# Side-chain replacements in a helical minibinder against a TfoX domain protein

The starting design is a 67-residue minibinder that lays two helices across the strands and loops of a bacterial TfoX N-terminal domain-containing protein.

Target sequence: MAAKTPKALDELTRTLLDRIEAHLPAGDLREAAMFGTHAVMVDEVMVIAVRKDHSLLVRVDADDDAALVARPEASRPDMGPRRSMGVGWIQVDAASLDDDGVLDFWVGQARRRFERHGPGTQPTA

Starting binder: SLPEKIRQARLALELAKEELAAFKEYMISQVLKAGSGKSEAQIRREAQAEYERFIREVVRRRLARLQ

Backbone model:
């Protein structure tokens, strides 16, 4: 049974979304609820999703992926055996995000990927 | 040219669909791991319906931006 209005966000999720959006480029920002998460969209490209447990799913540059996932707060999204979301999808633990420097770092990685490989970046035809 | 813009928009949409399909599969795995009491088939049907609603909204918004 779908409601016409989005469900009210808990305060921690609202705060995280505000902190994330403060570090993203000026553009067409919107929040989208999907699959029980809250995604932040920049020009209709998902850059970060906040999960119910307040961990993040972050899209990062494939070239940086191996170094980033090795960080102590980072892990591969758990897909079960033999499955993967692929290179460039990283889960960041909620507890680590109390450190504003850690949050700024990961939002920075999502921004870096978007600025390098977002829809406005086109190679010569 | 308008035909080239349409072609580039189609390519961008197909890439977005692939990303969201990966996200759909991720969320299916999380629901299955949590033990919702629903069958896998029911979970997949619900996830597919939500994916399709999200894609329709992305398409609608991208088309509105071309105007």
């Amino acid at each position: 049974m779908a409601a016409k209005t989005p469900k009210a966000l808990d305060e921690l999720t609202r705060t995280l979304l505000d902190r994330i959006e403060a570090h993203l480029p000026a553009g067409d920002l919107r929040e989208a609820a999907m699959f029980g998460t809250h995604a932040v969209m920049v020009d209709e490209v998902m850059v970060i999703a906040v999960r119910k447990d307040h961990s993040l799913l972050v899209r990062v540059d494939a070239d940086d992926d191996a170094a980033l996932v090795a960080r102590p707060e980072a892990s591969r999204p758990d897909m079960g055996p033999r499955r993967s979301m692929g290179v460039g999808w990283i889960q960041v633990d909620a507890a680590s995000l109390d450190d504003d420097g850690v949050l700024d770092f990961w939002v920075g990685q999502a921004r870096r990927r978007f600025e390098r490989h977002g829809p406005g970046t086109q190679p010569t035809a | 040219s308008l035909p080239e813009k349409i072609r580039q928009a189609r390519l961008a949409l197909e890439l977005a669909k692939e990303e969201l399909a990966a996200f759909k599969e991720y969320m299916i795995s999380q629901v299955l791991k949590a033990g919702s009491g629903k069958s896998e088939a029911q979970i997949r049907r619900e996830a597919q319906a939500e994916y399709e609603r999200f894609i329709r909204e992305v398409v609608r918004r991208r088309l509105a931006r071309l105007q």

Every structure and outcome here comes from a computational model, with no assay behind it.

Helix 1 supplies most of the interface. Binder F23 sits in a largely hydrophobic patch that includes target M34, M46, L57 and W89, and binder Y26 lies beside it, hydrogen bonded to target R51. Binder E19 pairs with target R59 and R113, and binder K33 with target D78. On helix 2, F54 covers target A32, M34 and M41, while R61, R62 and R65 meet the target loop carrying D43 and E44. Each trial is made from, and compared with, the best design so far, called the parent sequence.

Trial 1. K24E makes predicted binding stronger. The lysine rests against target F35, whereas the glutamate has no lasting partner. Nearby, binder A22, M27 and V31 gain contacts with target M85, M34 and F35, respectively, and binder F23 leaves target F35. The benefit may come from this resettling of helix 1, since the new side chain offers no direct explanation. The variant becomes the parent sequence.

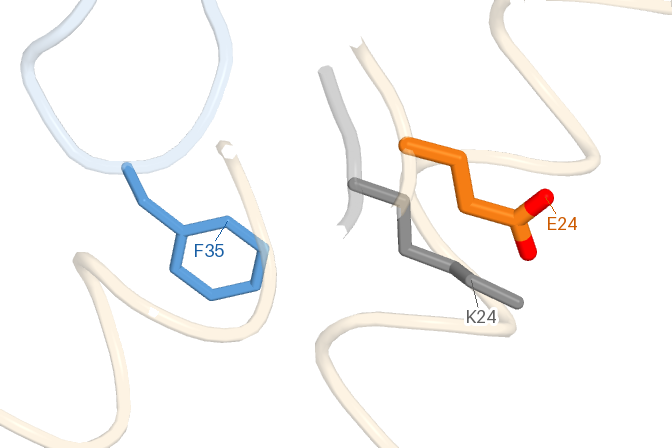
K24E beside target F35, with the old side chain in gray, the new one in orange and the target residue in blue. In every panel, a dashed line is a polar contact in that particular model; the text counts only contacts that most of the models share.

Trial 2. With K33M/R62Y/R65N, computed binding goes down sharply. In the parent sequence, K33 forms a salt bridge with target D78, R62 hydrogen bonds to the backbone of target E44, and R65 pairs with target D28 and D43. The model cannot place the variant reliably. Removing so much positive charge opposite acidic loops is a plausible cause.

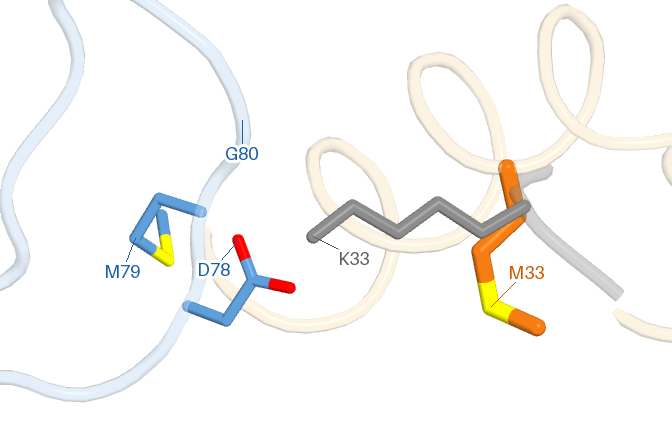
K33M laid onto the parent pose, near target D78, M79 and G80.

Trial 3. V58H is computed to be strongly unfavorable. The valine only grazes target R30, M41 and E44. Histidine makes a hydrogen bond to target E44, but binder R62 loses its own bond to that residue's backbone. The larger ring may disturb how helix 2 meets the loop, at a cost the new bond does not repay.

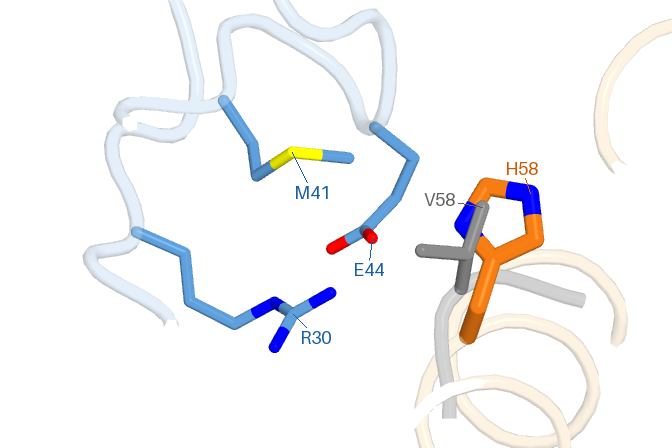
V58H with target R30, M41 and E44.

Trial 4. The K33S/R61D variant is much less likely to bind, by the model. Aspartate turns a like-charge approach to target R30 into a salt bridge, while serine trades the bridge with target D78 for a hydrogen bond to the backbone of target G80. Binder R62 also loses its bond to target E44, and binder F54 leaves target M34. These losses seem to outweigh the improved charge match.

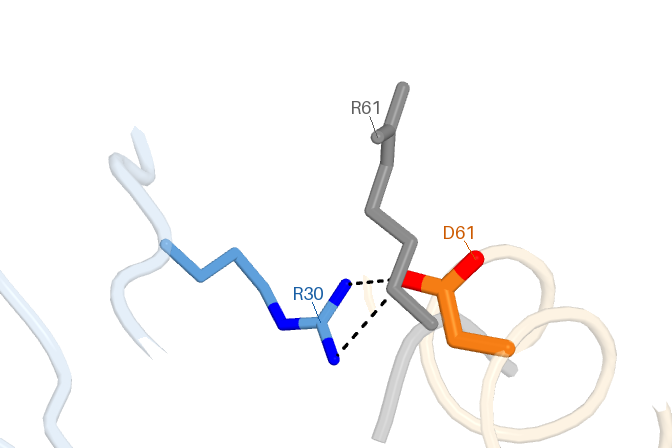
R61D and target R30, with the old binder laid onto the new pose.

Trial 5. E25H/R62W makes the modelled interaction far weaker. Binder E25 has only a glancing contact with target M79, whereas R62 lies against target E44 and bonds to its backbone. That makes the bulky tryptophan the likelier cause, but the variant has no dependable pose and the replacements are not tested apart.

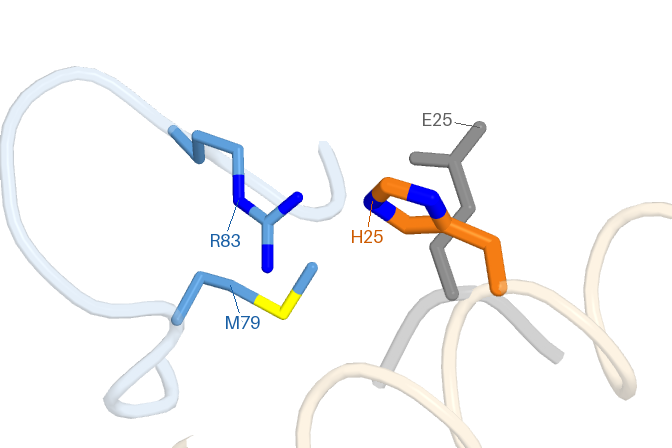
E25H laid onto the parent pose, near target M79 and R83.

Trial 6. Predicted binding is much weaker for F23G/A47L/R61N. Glycine removes the ring that lies among target M34, M46, L57 and W89, leaving a faint contact with target M85. Binder L47 still meets target F35, and N61 hydrogen bonds to target E44. The vacated hydrophobic patch, along with glycine's low helix propensity, probably accounts for much of the loss, though this trial does not isolate it.

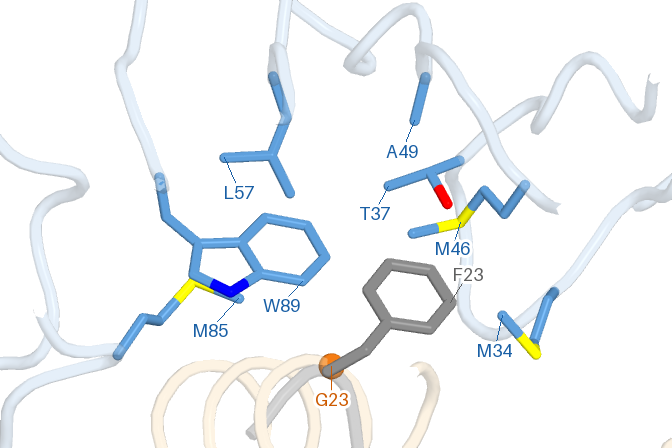
F23G among target M34, M46, L57, M85 and W89.

Trial 7. F23M leaves computed binding about level. Methionine keeps the contacts with target M34, M46 and W89 but lacks the one with L57. A large, flexible hydrophobic side chain thus appears able to stand in for the aromatic ring. The parent sequence keeps F23.

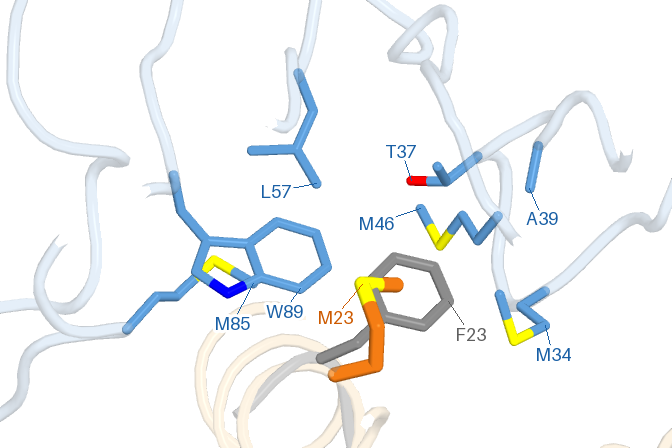
F23M among target M34, M46, L57 and W89.

Trial 8. A22I/F54I is computed to be highly unfavorable. At binder position 22, isoleucine keeps target M85 and loses W89. At 54, it keeps target M34 and loses A32 and M41. Both sites stay hydrophobic, so the trouble may be shape, as isoleucine branches close to the backbone and is bulkier than alanine yet shorter than phenylalanine.

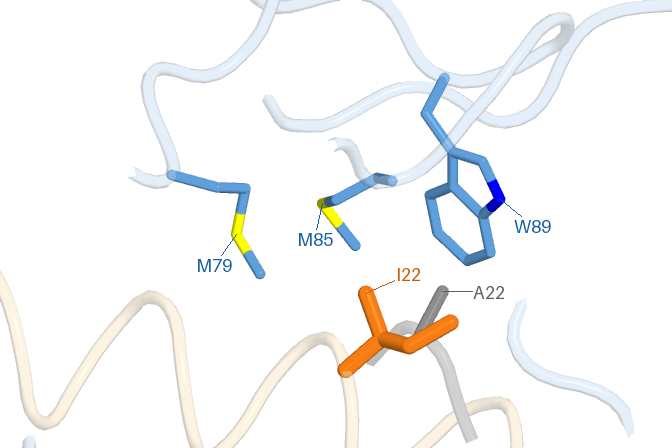
A22I with target M79, M85 and W89.

Trial 9. R62Y alone lowers computed binding steeply. Tyrosine still leans on target E44 but does not reproduce arginine's backbone hydrogen bond, and binder M27 loses target M34. A salt bridge gained between binder E19 and target R113 does not compensate. In this pose, a rigid, neutral ring seems a poor fit for the acidic loop, which may also explain part of trial 2.

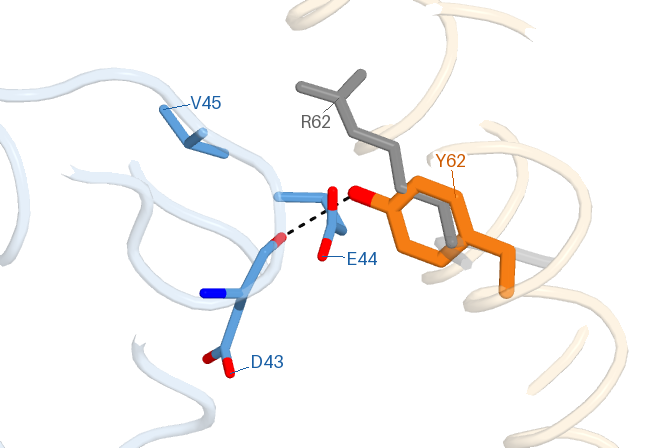
R62Y against target D43, E44 and V45.

Trial 10. With V58Y/R62K, the modelled interaction gets much weaker. The old residues both lie near target E44, and the model finds no trustworthy placement for the variant. Lysine preserves the charge, so charge alone does not protect this region. Crowding by tyrosine at 58 would fit the result for histidine there.

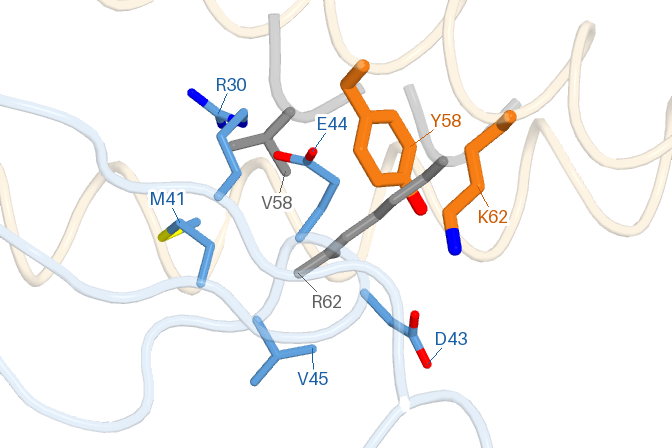
V58Y/R62K with target R30, M41, D43, E44 and V45.

Trial 11. L20Y/Y26F/R65D weakens predicted binding. Binder Y20 adds a contact with target M34 to the one with M46. However, F26 lacks the hydroxyl for bonding to target R51 and also loses target M79, while D65 puts a negative charge near target D28 where arginine made salt bridges. Either polar loss could outweigh the added packing.

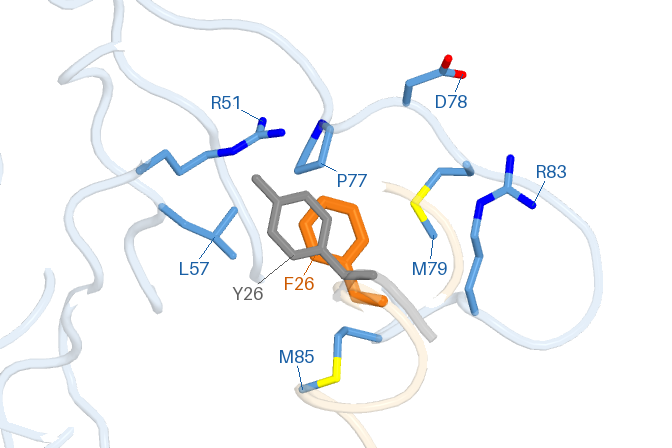
Y26F with target R51, L57, P77, M79 and M85.

Trial 12. By the model, F54M makes the design less likely to bind. Phenylalanine spans target A32, M34 and M41, but methionine holds only M34, and binder F23 loses target W89. The exchange tolerated at position 23 has a cost here, perhaps because the broad ring covers these strands better in this pose.

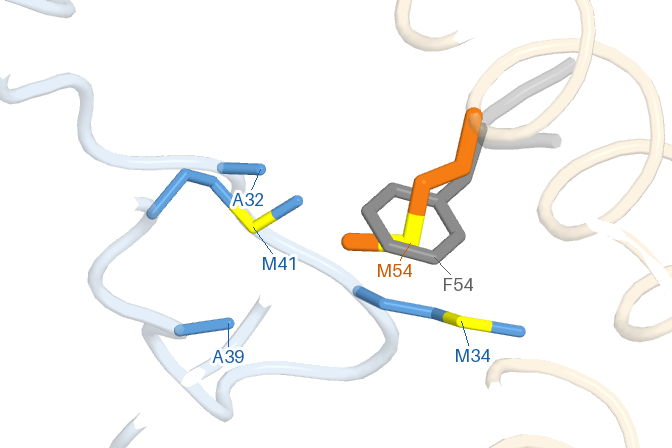
F54M with target A32, M34, A39 and M41.

Trial 13. Predicted binding is essentially unchanged by K33R. Arginine keeps the salt bridge to target D78 and drops lysine's hydrogen bond to its backbone, which suggests that the charge pair matters more. K33 stays in the parent sequence.

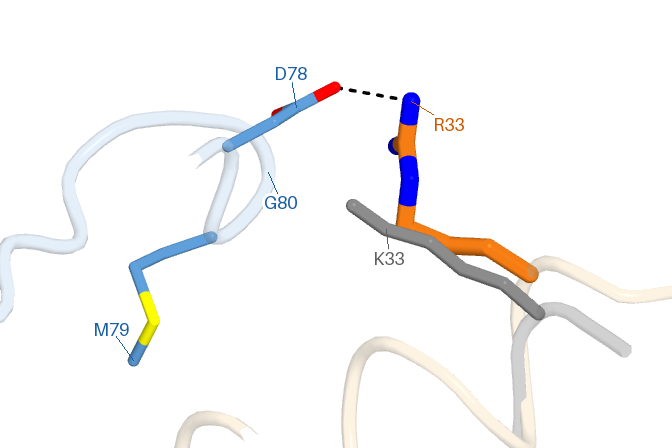
K33R beside target D78, M79 and G80.

Trial 14. Computed binding falls a long way with A47W/F54K. In the parent sequence, the small A47 meets target F35 and F54 covers a nonpolar surface. The variant's pose is too uncertain to read. A charge on that surface, or too much bulk beside target F35, could each be responsible.

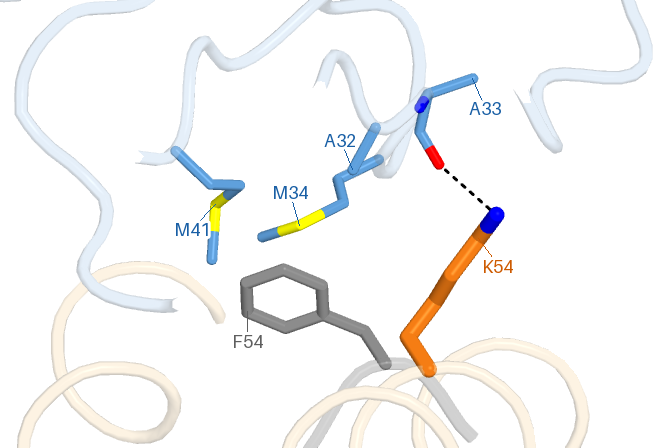
F54K with target A32, A33, M34 and M41.

Trial 15. E19D/F54L/R62L is computed to be favorable. The pose shifts, and D19 pairs with target R59 and R113 and touches W89, where the parent's glutamate pairs only with R59. Binder L54 meets target M34 and F35 and gives up A32 and M41, while L62 stays against target E44 without the backbone bond. Binder Q8, L11 and L15 now reach target P119, G118 and V45, respectively. This longer footprint may offset the kinds of loss that accompanied weaker predictions in trials 9 and 12, but no single replacement can take the credit. All three enter the parent sequence.

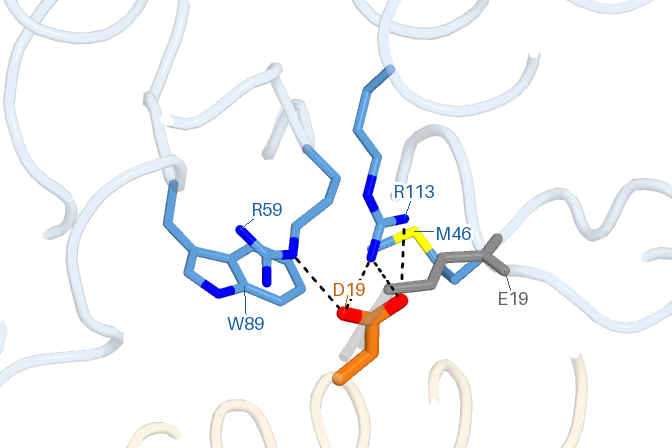
E19D with target M46, R59, W89 and R113, the old binder laid onto the new pose.

Trial 16. F23D/L62K/R65Y is far less likely to bind, according to the model. Aspartate puts a charge where F23 is surrounded by nonpolar target residues such as M34, M46, L57 and W89. Tyrosine cannot make the salt bridges of R65 to target D28 and E44, and lysine replaces the leucine against target E44. No reliable pose emerges, so the cost of burying an acid is only a likely contributor.

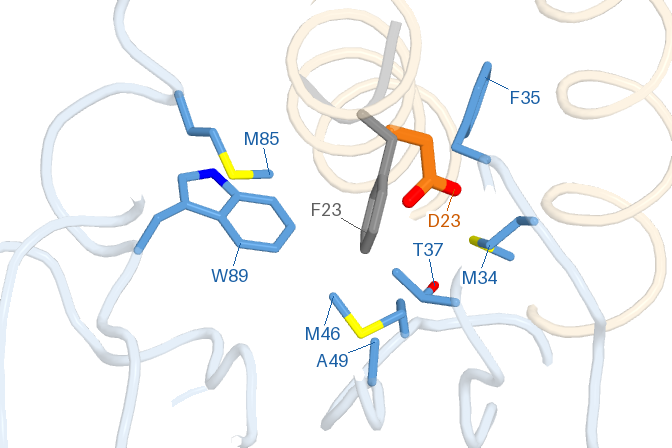
F23D laid onto the parent pose, among target M34, F35, M46, M85 and W89.

Trial 17. With L11R/E24K, the modelled interaction gets much stronger. Leucine touches target G118 and P119, while arginine keeps P119 and adds a hydrogen bond to the backbone of target H117. A long hydrogen-bond donor plausibly suits this end of a target helix, where backbone carbonyls tend to be exposed. Binder position 24 moves from target F35 to M34 as it returns to lysine. Since the reverse replacement helped in trial 1, arginine is the tempting explanation, but the pose has changed and neither is isolated. Both are carried forward.

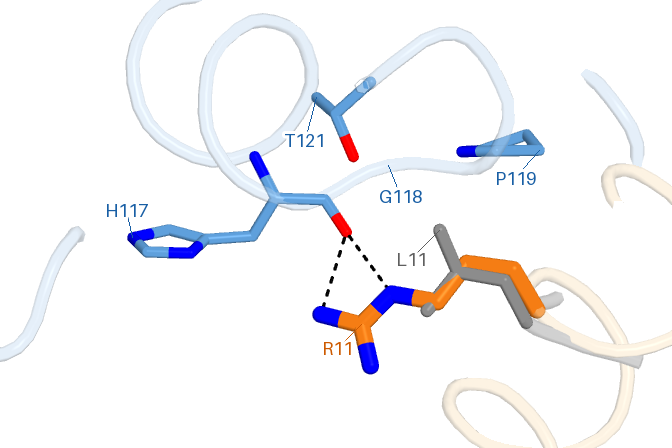
L11R with target H117, G118, P119 and T121.

Trial 18. Computed binding goes down with R7H/E25S. Binder R7 hydrogen bonds to the backbone of target T121 and lies against P123, whereas the shorter histidine only brushes T121. Serine gives up the salt bridge between binder E25 and target R83. Both losses lie at the rim of the interface, and either may matter.

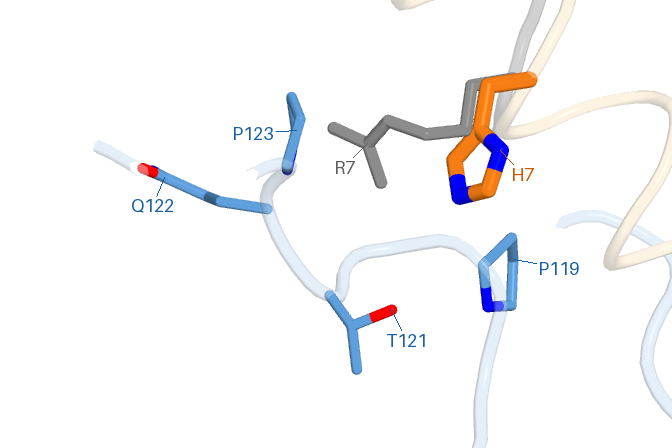
R7H with target P119, T121, Q122 and P123.

Trial 19. D19E/A22M/M27G gives weaker predicted binding. Glutamate keeps the bridges to target R59 and R113 and adds a backbone bond to target M46, and binder M22 gains target M85. Glycine, however, loses nearly all of M27's packing against target M34, F35 and T37, and binder Q30 loses its bond to target R51. The gap at position 27 may cost more than the other replacements return.

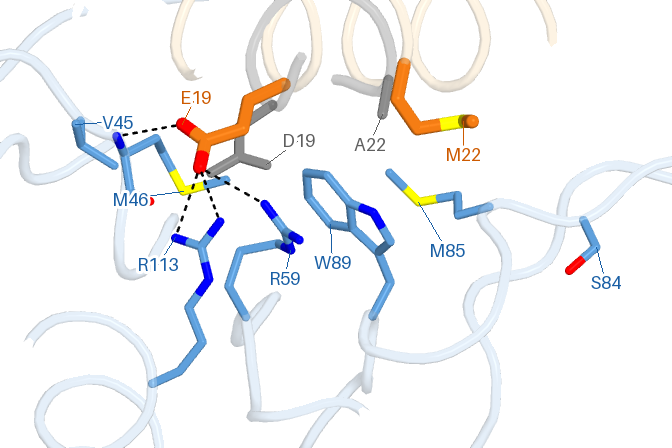
D19E and A22M with target M46, R59, M85, W89 and R113.

The best design is the variant from trial 17, predicted to bind far better than the start. It differs from the start by L11R/E19D/F54L/R62L, with position 24 back at lysine.

Final binder: SLPEKIRQARRALELAKEDLAAFKEYMISQVLKAGSGKSEAQIRREAQAEYERLIREVVRRLLARLQ

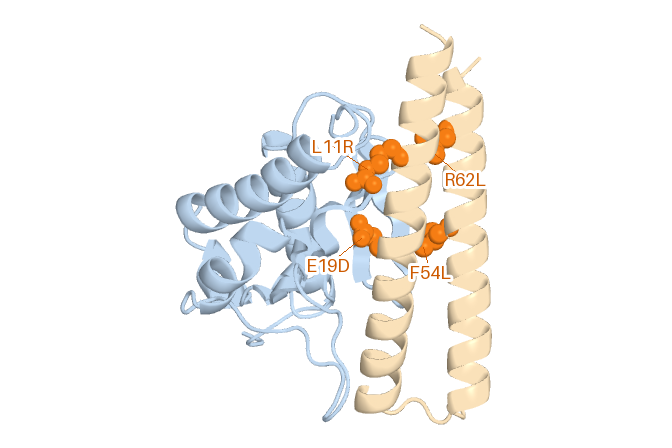
The final complex, with the target in pale blue, the binder in pale orange and side chains that differ from the start as orange spheres.

For this target, the predictions favor a hydrophobic center on helix 1. Binder position 23 takes phenylalanine or methionine against target M34 and M46, supported by a tyrosine at 26 that bonds to target R51 and a methionine at 27 beside target F35. Around that center they favor complementary charges: acids at binder 19 and 25 for target R59, R113 and R83, lysine or arginine at 33 for target D78, and arginine at 65 for target D43. The best design also reaches the target backbone at T121 and H117 through arginines at 7 and 11. Much of this rests on grouped replacements, so the individual assignments are inferences.

On helix 2, the predictions favor a compact valine at 58, while the choices at 54 and 62 appear to depend on the pose: phenylalanine and arginine in the original one, with leucines accepted in the shifted one alongside D19. They disfavor aromatic rings at 58 and 62, as well as combinations that put glycine at 23 or 27, a charge at 23 or 54, or an acid at 65 facing the target's acidic loops.